A tryptophan on a helix was the landmark of this site on 3-hydroxyacyl-ACP dehydratase from Tumebacillus. A leucine and a glutamate lay close by, a loop supplied a phenylalanine, and a stretch of strand offered backbone groups for hydrogen bonding. The binder was a 75-residue miniprotein. All structures and binding outcomes described here were computed, and none was measured.

Target sequence: MDVKSILPHRAPFLFVAEVVEILPMERAEAISNLPSEAVQDNTVPLWYAAEFLAQTGALAVLAGRPGGERTLMTGIEGMRLLTEVPADRPLRAEVTVLGEKRGMGKRRGQVWQGATLVAEGVIWYARTWS

Starting binder: MRRFRLTVRDPDAPEPVSVEVEADATPNYIDARYFYPRFRADPLHLAVHAAVGALGGVDLARRAGLEVSVREIED

Structure prediction before any mutation:
């Protein structure tokens, strides 16, 4: 799976390294690049987790769509780190689409590191065009 | 200019803390044009960074247990 054929993001702002699963408009699961490539500290900040969930979720809602369509993160709800997150290991995101109306929707996300759930939240999004 | 309300809930604190921030919406499209400089220009991410700074300068962005919500404010 070529992430770049679905997502418009590019290095260094592309956090998804590998796609594990895409079920269009249902869910997506992905493995991150090494967070230390994007953050200056040895732990992962909340904004990285939120963006990683947003990019992972975009896979589910952009798969099979016209090439000019994009998504914009319009809000986060209940986003939190559940533990301190080392930046020197990859993350795994699981995102479930909760619904969409008139091109605006939300997705529930969970971020894992190994067997540990390290972050969670709801990402709001809107579709847009380039 | 887009406006956002950030709310930080610390389960150990008696009340949540809210702050309103303004961010430039011009580079608001989270698309292929976002990389290091453009990531910092993302209105939502800029609002989160600004709110964390305004709430005390503590590294709240990495502290476990804090619940953060961000929503755009409409006039």
């Amino acid at each position: 799976m070529d992430v770049k054929s679905i997502l418009p993001h590019r290095a260094p702002f592309l956090f998804v390294a590998e796609v594990v699963e895409i079920l269009p408009m249902e869910r997506a699961e992905a493995i991150s690049n090494l967070p230390s490539e994007a953050v200056q500290d040895n732990t992962v900040p909340l904004w990285y987790a939120a963006e990683f969930l947003a990019q992972t979720g975009a896979l589910a809602v952009l798969a099979g769509r016209p090439g000019g369509e994009r998504t914009l993160m319009t809000g986060i709800e209940g986003m939190r780190l559940l533990t301190e997150v080392p930046a020197d290991r990859p993350l795994r995101a699981e995102v479930t689409v909760l619904g969409e109306k008139r091109g605006m929707g939300k997705r529930r996300g969970q971020v894992w590191q190994g067997a540990t759930l390290v972050a969670e939240g709801v990402i709001w999004y809107a579709r847009t065009w380039s | 200019m887009r406006r956002f309300r950030l709310t930080v809930r610390d389960p150990d604190a008696p009340e949540p803390v809210s702050v309103e921030v303004e961010a430039d919406a011009t580079p608001n499209y989270i698309d292929a044009r976002y990389f290091y400089p453009r990531f910092r220009a993302d209105p939502l991410h800029l609002a989160v960074h600004a709110a964390v700074g305004a709430l005390g300068g503590v590294d709240l962005a990495r502290r476990a247990g804090l619940e953060v919500s961000v929503r755009e404010i409409e006039d």

In the starting model, Val68 and Val70 of the binder's third strand paired with the target backbone at Gly78, Met79 and Ile76. From the binder's first helix, Leu44 lay against target residues Met73 to Gly75, His45 hydrogen-bonded to target Glu51, and His49 rested on the landmark, Trp47. Arg62, in the binder's second helix, formed a salt bridge with target Asp41. Each variant was made from the working design, the best binder up to that point.

Predicted binding strength for the D42H and V48M variant seemed level with the starting design. Binder loop residue Asp42 had no stable contact, and histidine there only grazed target Phe13 and Glu51. In the first helix, Val48 had brushed target Ile76, whereas the longer methionine reached target Leu46. The binder also shifted, and its Tyr36 left target Pro12, so gains and losses may have cancelled. Neither substitution was kept.

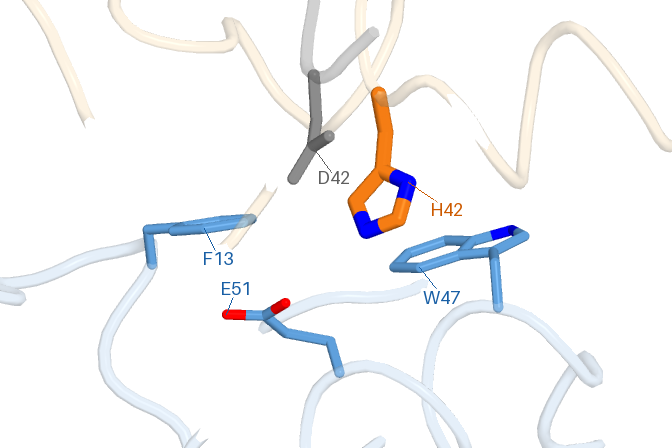
D42H near target Phe13, Trp47 and Glu51, with the old binder laid onto the new pose, the old side chain gray, the new one orange and target residues blue. Only one of the repeated predictions is pictured each time, with dashes for its possible hydrogen bonds; the description keeps to bonds found in a majority of the models.

The computed consequence of N28V and L66F, both in binder loops, was preserved binding. Valine gave up the contact that Asn28 had made with target Leu72, while phenylalanine, like Leu66 before it, only skimmed target Met79, Arg80 and Leu81. As the pose moved, binder Tyr36 gained target Phe13 and binder Arg62 stopped packing against target Thr43. The Asn28 contact appeared dispensable, and the starting design stayed in place.

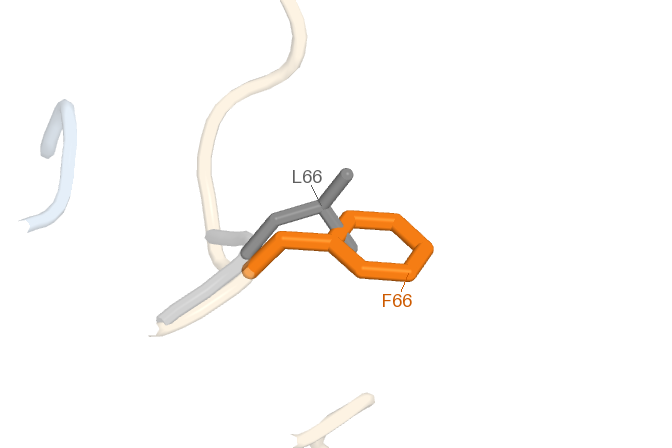
L66F in the binder, with no target residue near enough to be drawn.

With R33E and H49W, predicted binding stayed put. Binder loop position 33 had no lasting contact with either charge. In the first helix, tryptophan leaned on target Trp47 as His49 had, suggesting that a larger ring had little to add there. The pair was set aside.

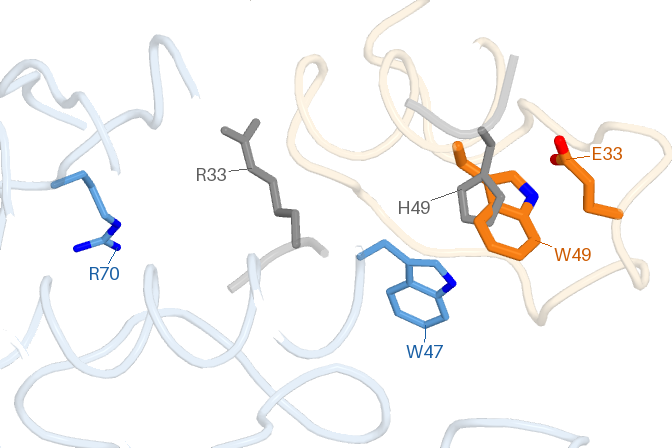
H49W and R33E, shown with target Trp47 and Arg70.

The binder bearing D31A and E67K was predicted to engage the target less tightly than the working design did. Binder loop residue Asp31 had no regular partner, and Glu67 in the third strand had lain against target Gly78. The variant could not be placed reliably, leaving its contacts unknown. A positive charge near target Arg80 may have been unfavorable, though losing Asp31 could also have disturbed the binder's loop. Both were dropped.

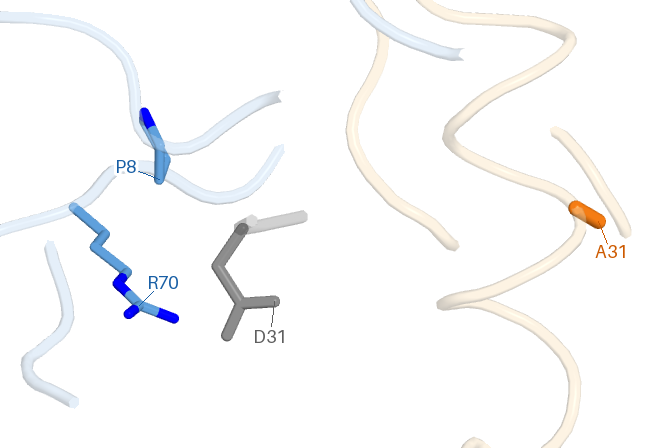
D31A, overlaid on the earlier design's pose, with target Pro8 and Arg70.

Two changes were made to the binder's loops, F35G and A64P, and the predicted outcome was an improvement. Glycine removed the faint contact of Phe35 with target Phe13. Ala64 had touched target Leu82 and Thr83, whereas proline sat against Thr83 and Glu84. The pose shifted, and binder Val70 lost its packing against target Ile76. Proline restricts the backbone and glycine frees it, so either might have helped the loops settle. This variant became the working design.

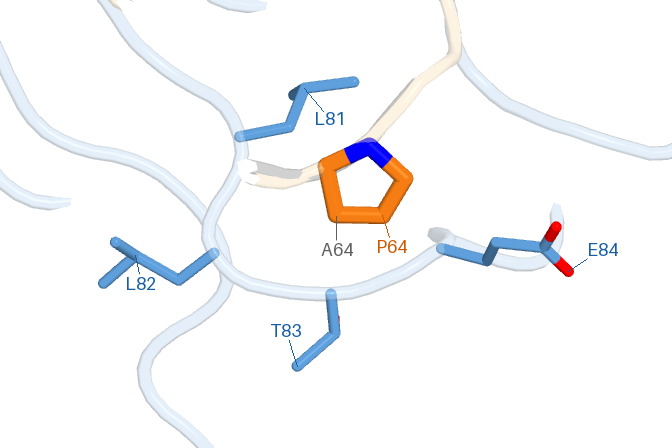
A64P beside target Leu81, Leu82, Thr83 and Glu84.

Modelled binding strength for the V58T and R62K variant seemed level with the working design. Both positions lay in the second helix, where residue 58 stayed clear of the target. Lysine retained Arg62's salt bridge to target Asp41 and its contact with target Pro45, but lost the packing and hydrogen bonds to target Thr43. Binder His45 and Val70 gained contacts with target Trp47 and Ile76, respectively. The positive charge may have mattered more than arginine's extra hydrogen bonds. Neither change was retained.

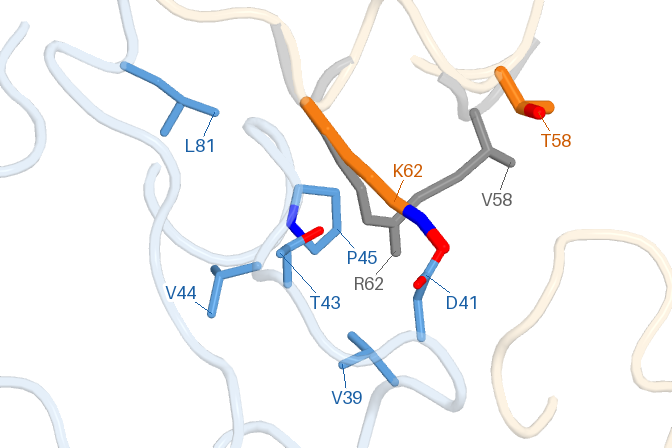
R62K and V58T, with target residues including Asp41, Thr43 and Pro45.

The predicted consequence of Y34K and L66D was weakened binding. In the working design, binder loop residue Tyr34 lay against target Phe13 and Trp47, while Leu66 lightly touched target Met79 to Leu81. No dependable pose emerged for the variant, which was discarded. Both substitutions put a charge near largely nonpolar groups, a plausible cost that could not be assigned to either alone.

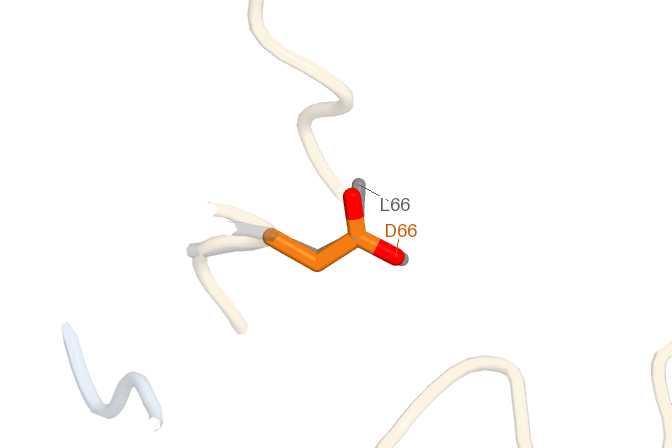
L66D in the binder, with no target residue within drawing distance.

With Y34F, G65I and E67Q, computed binding went down sharply. The aromatic ring at binder position 34 survived, but Glu67, beside target Gly78, lost its charge. Binder Gly65 had made a backbone hydrogen bond with target Leu81, and a branched isoleucine might not have allowed the same loop shape. Without a trustworthy pose, this remained conjecture. The working design was unchanged.

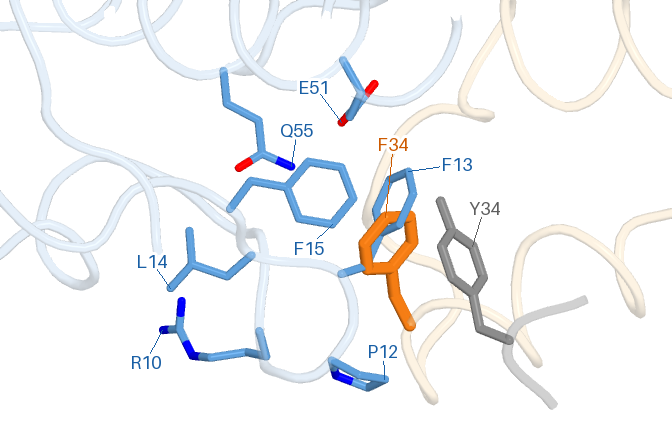
Y34F, overlaid on the earlier design's pose, with target residues including Pro12, Phe13 and Glu51.

The binder bearing Y36K and S69W was expected to engage the target as tightly as the working design did. Lysine lost the loop tyrosine's slight touch on target Phe13. In the third strand, tryptophan traded Ser69's hydrogen bond to the target Gly78 backbone for packing against Glu77 and Gly78. Binder Ala41 met target Phe13, and binder Glu67 left target Gly78 for a salt bridge with Arg80. These exchanges apparently balanced, and the variant was not adopted.

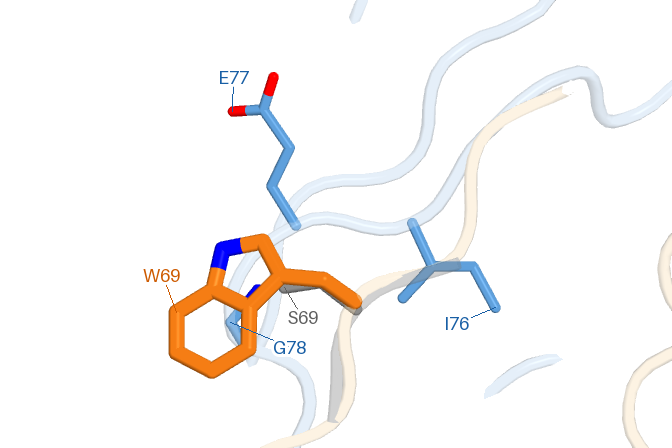
S69W alongside target Ile76, Glu77 and Gly78.

The substitutions L44N, P64G and L66W were made together, and the modelled outcome was a decline. Binder Leu44 had covered target Met73 through Ile76, Pro64 had rested on target Thr83 and Glu84, and Leu66 had sat at the interface's margin. The variant's placement was uncertain. A polar residue on the first helix's packing face, a looser loop or tryptophan's bulk could each have contributed, and none was kept.

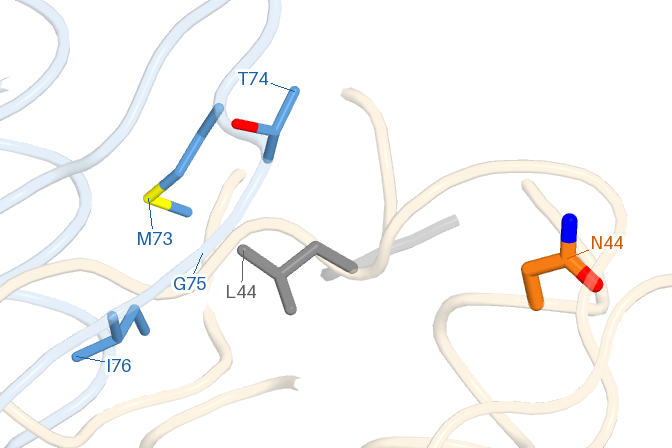
L44N, overlaid on the earlier design's pose, with target Met73, Thr74, Gly75 and Ile76.

With L6V, D42H and V48M, predicted binding went up. Position 6, in the binder's first strand, remained away from the target. Binder Asp42 by now touched target Leu72 and hydrogen-bonded to the Met73 backbone; histidine kept a bond to that backbone and packed against Met73 itself. Methionine replaced Val48's glancing contacts with target Trp47 and Ile76 by packing against Leu46, a good nonpolar match, and binder His45 gained target Trp47. D42H and V48M had been neutral earlier, so the benefit presumably depended on the intervening loop changes or on L6V. All three were carried forward.

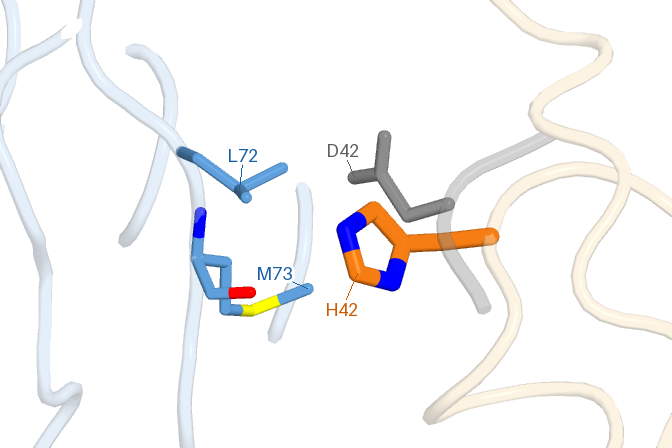
D42H with target Leu72 and Met73, the old binder laid onto the new pose.

Computed binding strength for the R38Y, L66V and S69D variant seemed level with the working design. Tyrosine reached target Phe13 from a loop where Arg38 had no steady partner. Valine remained peripheral like Leu66, and aspartate preserved Ser69's hydrogen bond to target Gly78. Binder Val70 gained packing against target Ile76, and binder Glu72 a backbone bond to target Thr74, but binder Val68 lost its bond to target Gly78. The strand pairing seemed merely redistributed, and the variant was set aside.

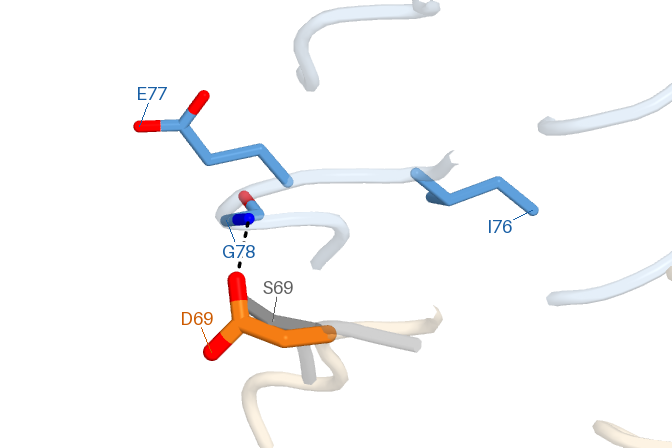
S69D next to target Ile76, Glu77 and Gly78.

The modelled consequence of the loop substitutions Y29P and P64R was weakened binding. Binder Tyr29 had grazed target His9, Phe13 and Leu72, and Pro64 had rested on target Thr83; neither replacement held a contact. The binder shifted, and its Arg62 no longer packed against target Asp41. Adding proline to one loop and removing it from another may have reshaped both, and neither change was kept.

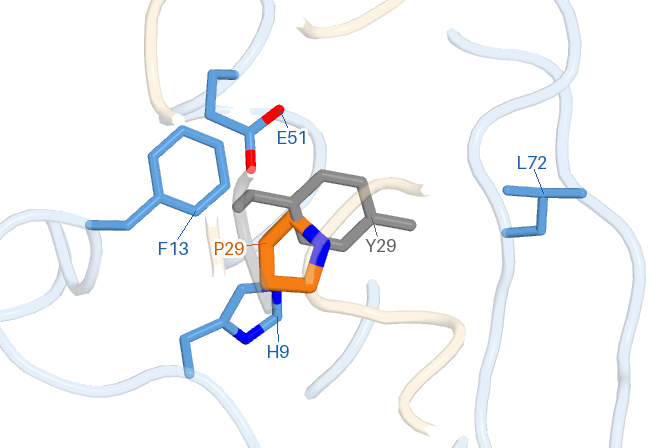
Y29P with target His9, Phe13, Glu51 and Leu72.

With E67D and V70T, both in the third strand, predicted binding fell steeply. Binder Glu67 had formed a salt bridge with target Arg80 in this working design, but the shorter aspartate touched only target Gly78. Threonine kept Val70's backbone bond to target Ile76 while replacing a methyl group with a hydroxyl. In the altered pose, binder Phe39 gained target Pro12, but binder Leu44 lost target Ile76 and binder Val68 lost its bond to target Gly78. Shorter reach, added polarity or both may have unsettled the pairing. The variant was discarded.

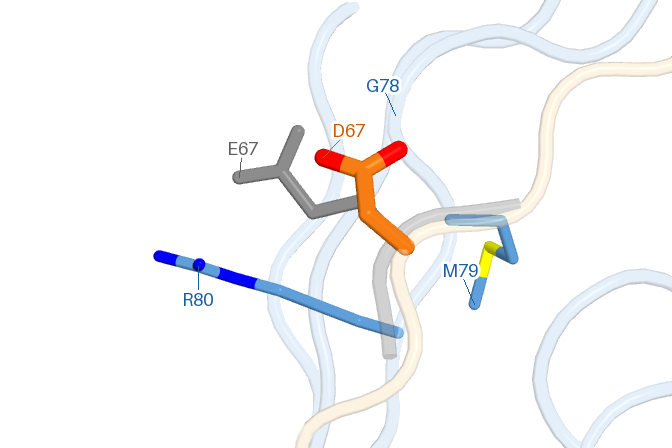
E67D beside target Gly78, Met79 and Arg80.

The binder bearing V52F and E74P was predicted to engage the target more tightly than the working design did. In the first helix, Val52 had made no stable contact, and phenylalanine just reached target Leu46. Binder loop position 74 stayed off the target, while binder Val70 regained packing against target Ile76. The ring may have extended the nonpolar patch, or proline may have steadied the chain's end, but such modest contact changes explained the gain only partly. Both entered the working design.

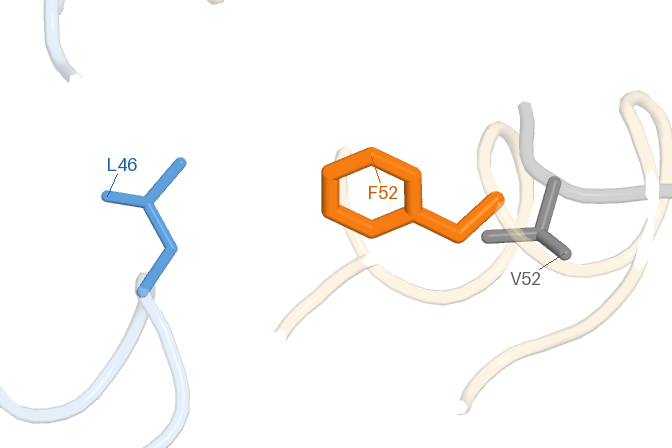
V52F with target Leu46.

The binder then received R40M and A61E, and the computed outcome was no change. Loop residue Arg40 had brushed target Phe13, whereas methionine lay on target Trp47. In the second helix, glutamate kept Ala61's backbone bond to target Leu46, a bond that needs no particular side chain, and added contact with target Pro45. The extra packing brought no evident benefit, and the pair was not retained.

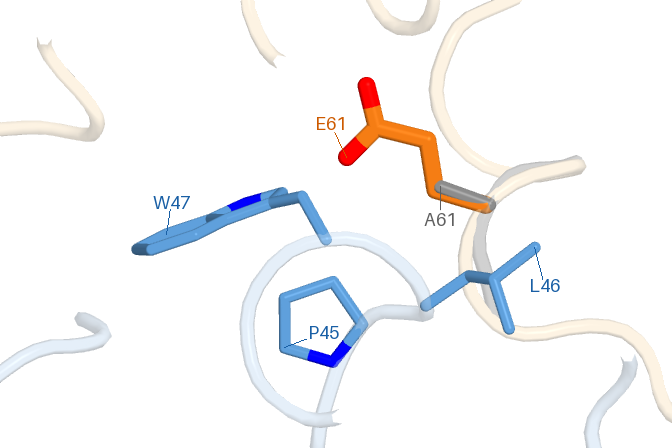
A61E near target Pro45, Leu46 and Trp47.

Predicted binding strength for the R33S, H42F and P64N variant seemed lower than for the working design. Among these loop residues, serine lost Arg33's faint contact with target Gln40. Phenylalanine, whose side chain cannot donate His42's hydrogen bond, left target Met73 for Phe13 and Glu51. Asparagine touched target Leu81 to Thr83, where Pro64 had touched Thr83 and Glu84. The missing hydrogen bond or a more flexible loop could have explained the decline, and the variant was dropped.

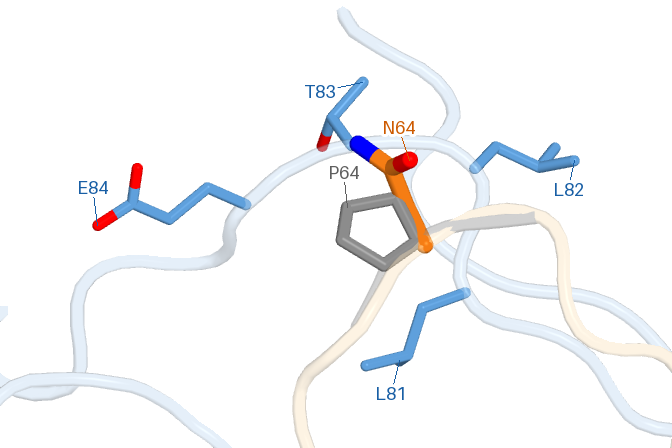
P64N with target Leu81, Leu82, Thr83 and Glu84.

The best design overall carried L6V, F35G, D42H, V48M, V52F, A64P and E74P. It was predicted to bind far better than the start, with a confidently modelled interface.

Final binder: MRRFRVTVRDPDAPEPVSVEVEADATPNYIDARYGYPRFRAHPLHLAMHAAFGALGGVDLARRPGLEVSVREIPD

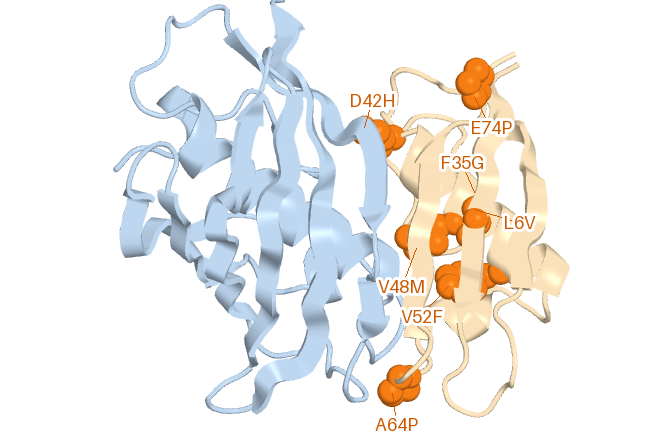
The whole final complex, with the target pale blue, the binder pale orange and side chains that differ from the start as orange spheres.

Taken together, the predictions favored a binder that paired its backbone with the target's, through Gly65, Val68 and Val70 along target Ile76 to Leu81 and through Ala61 at target Leu46. They favored nonpolar side chains on the first helix, with Leu44 over target Met73 to Ile76, Met48 against target Leu46 and Trp47, and Phe52 nearby. The binder's polar anchors were a hydrogen-bonding residue at 42 for the target Met73 backbone, His45 for target Glu51, and arginine or lysine at 62 for target Asp41. Proline at binder position 64 and glutamate at 67 looked worth keeping, since every variant that replaced either fared worse, though always alongside other substitutions. With the same caution, the predictions argued against a polar residue at binder position 44 or 70, bulk at 65, and a charge at 34 or 66.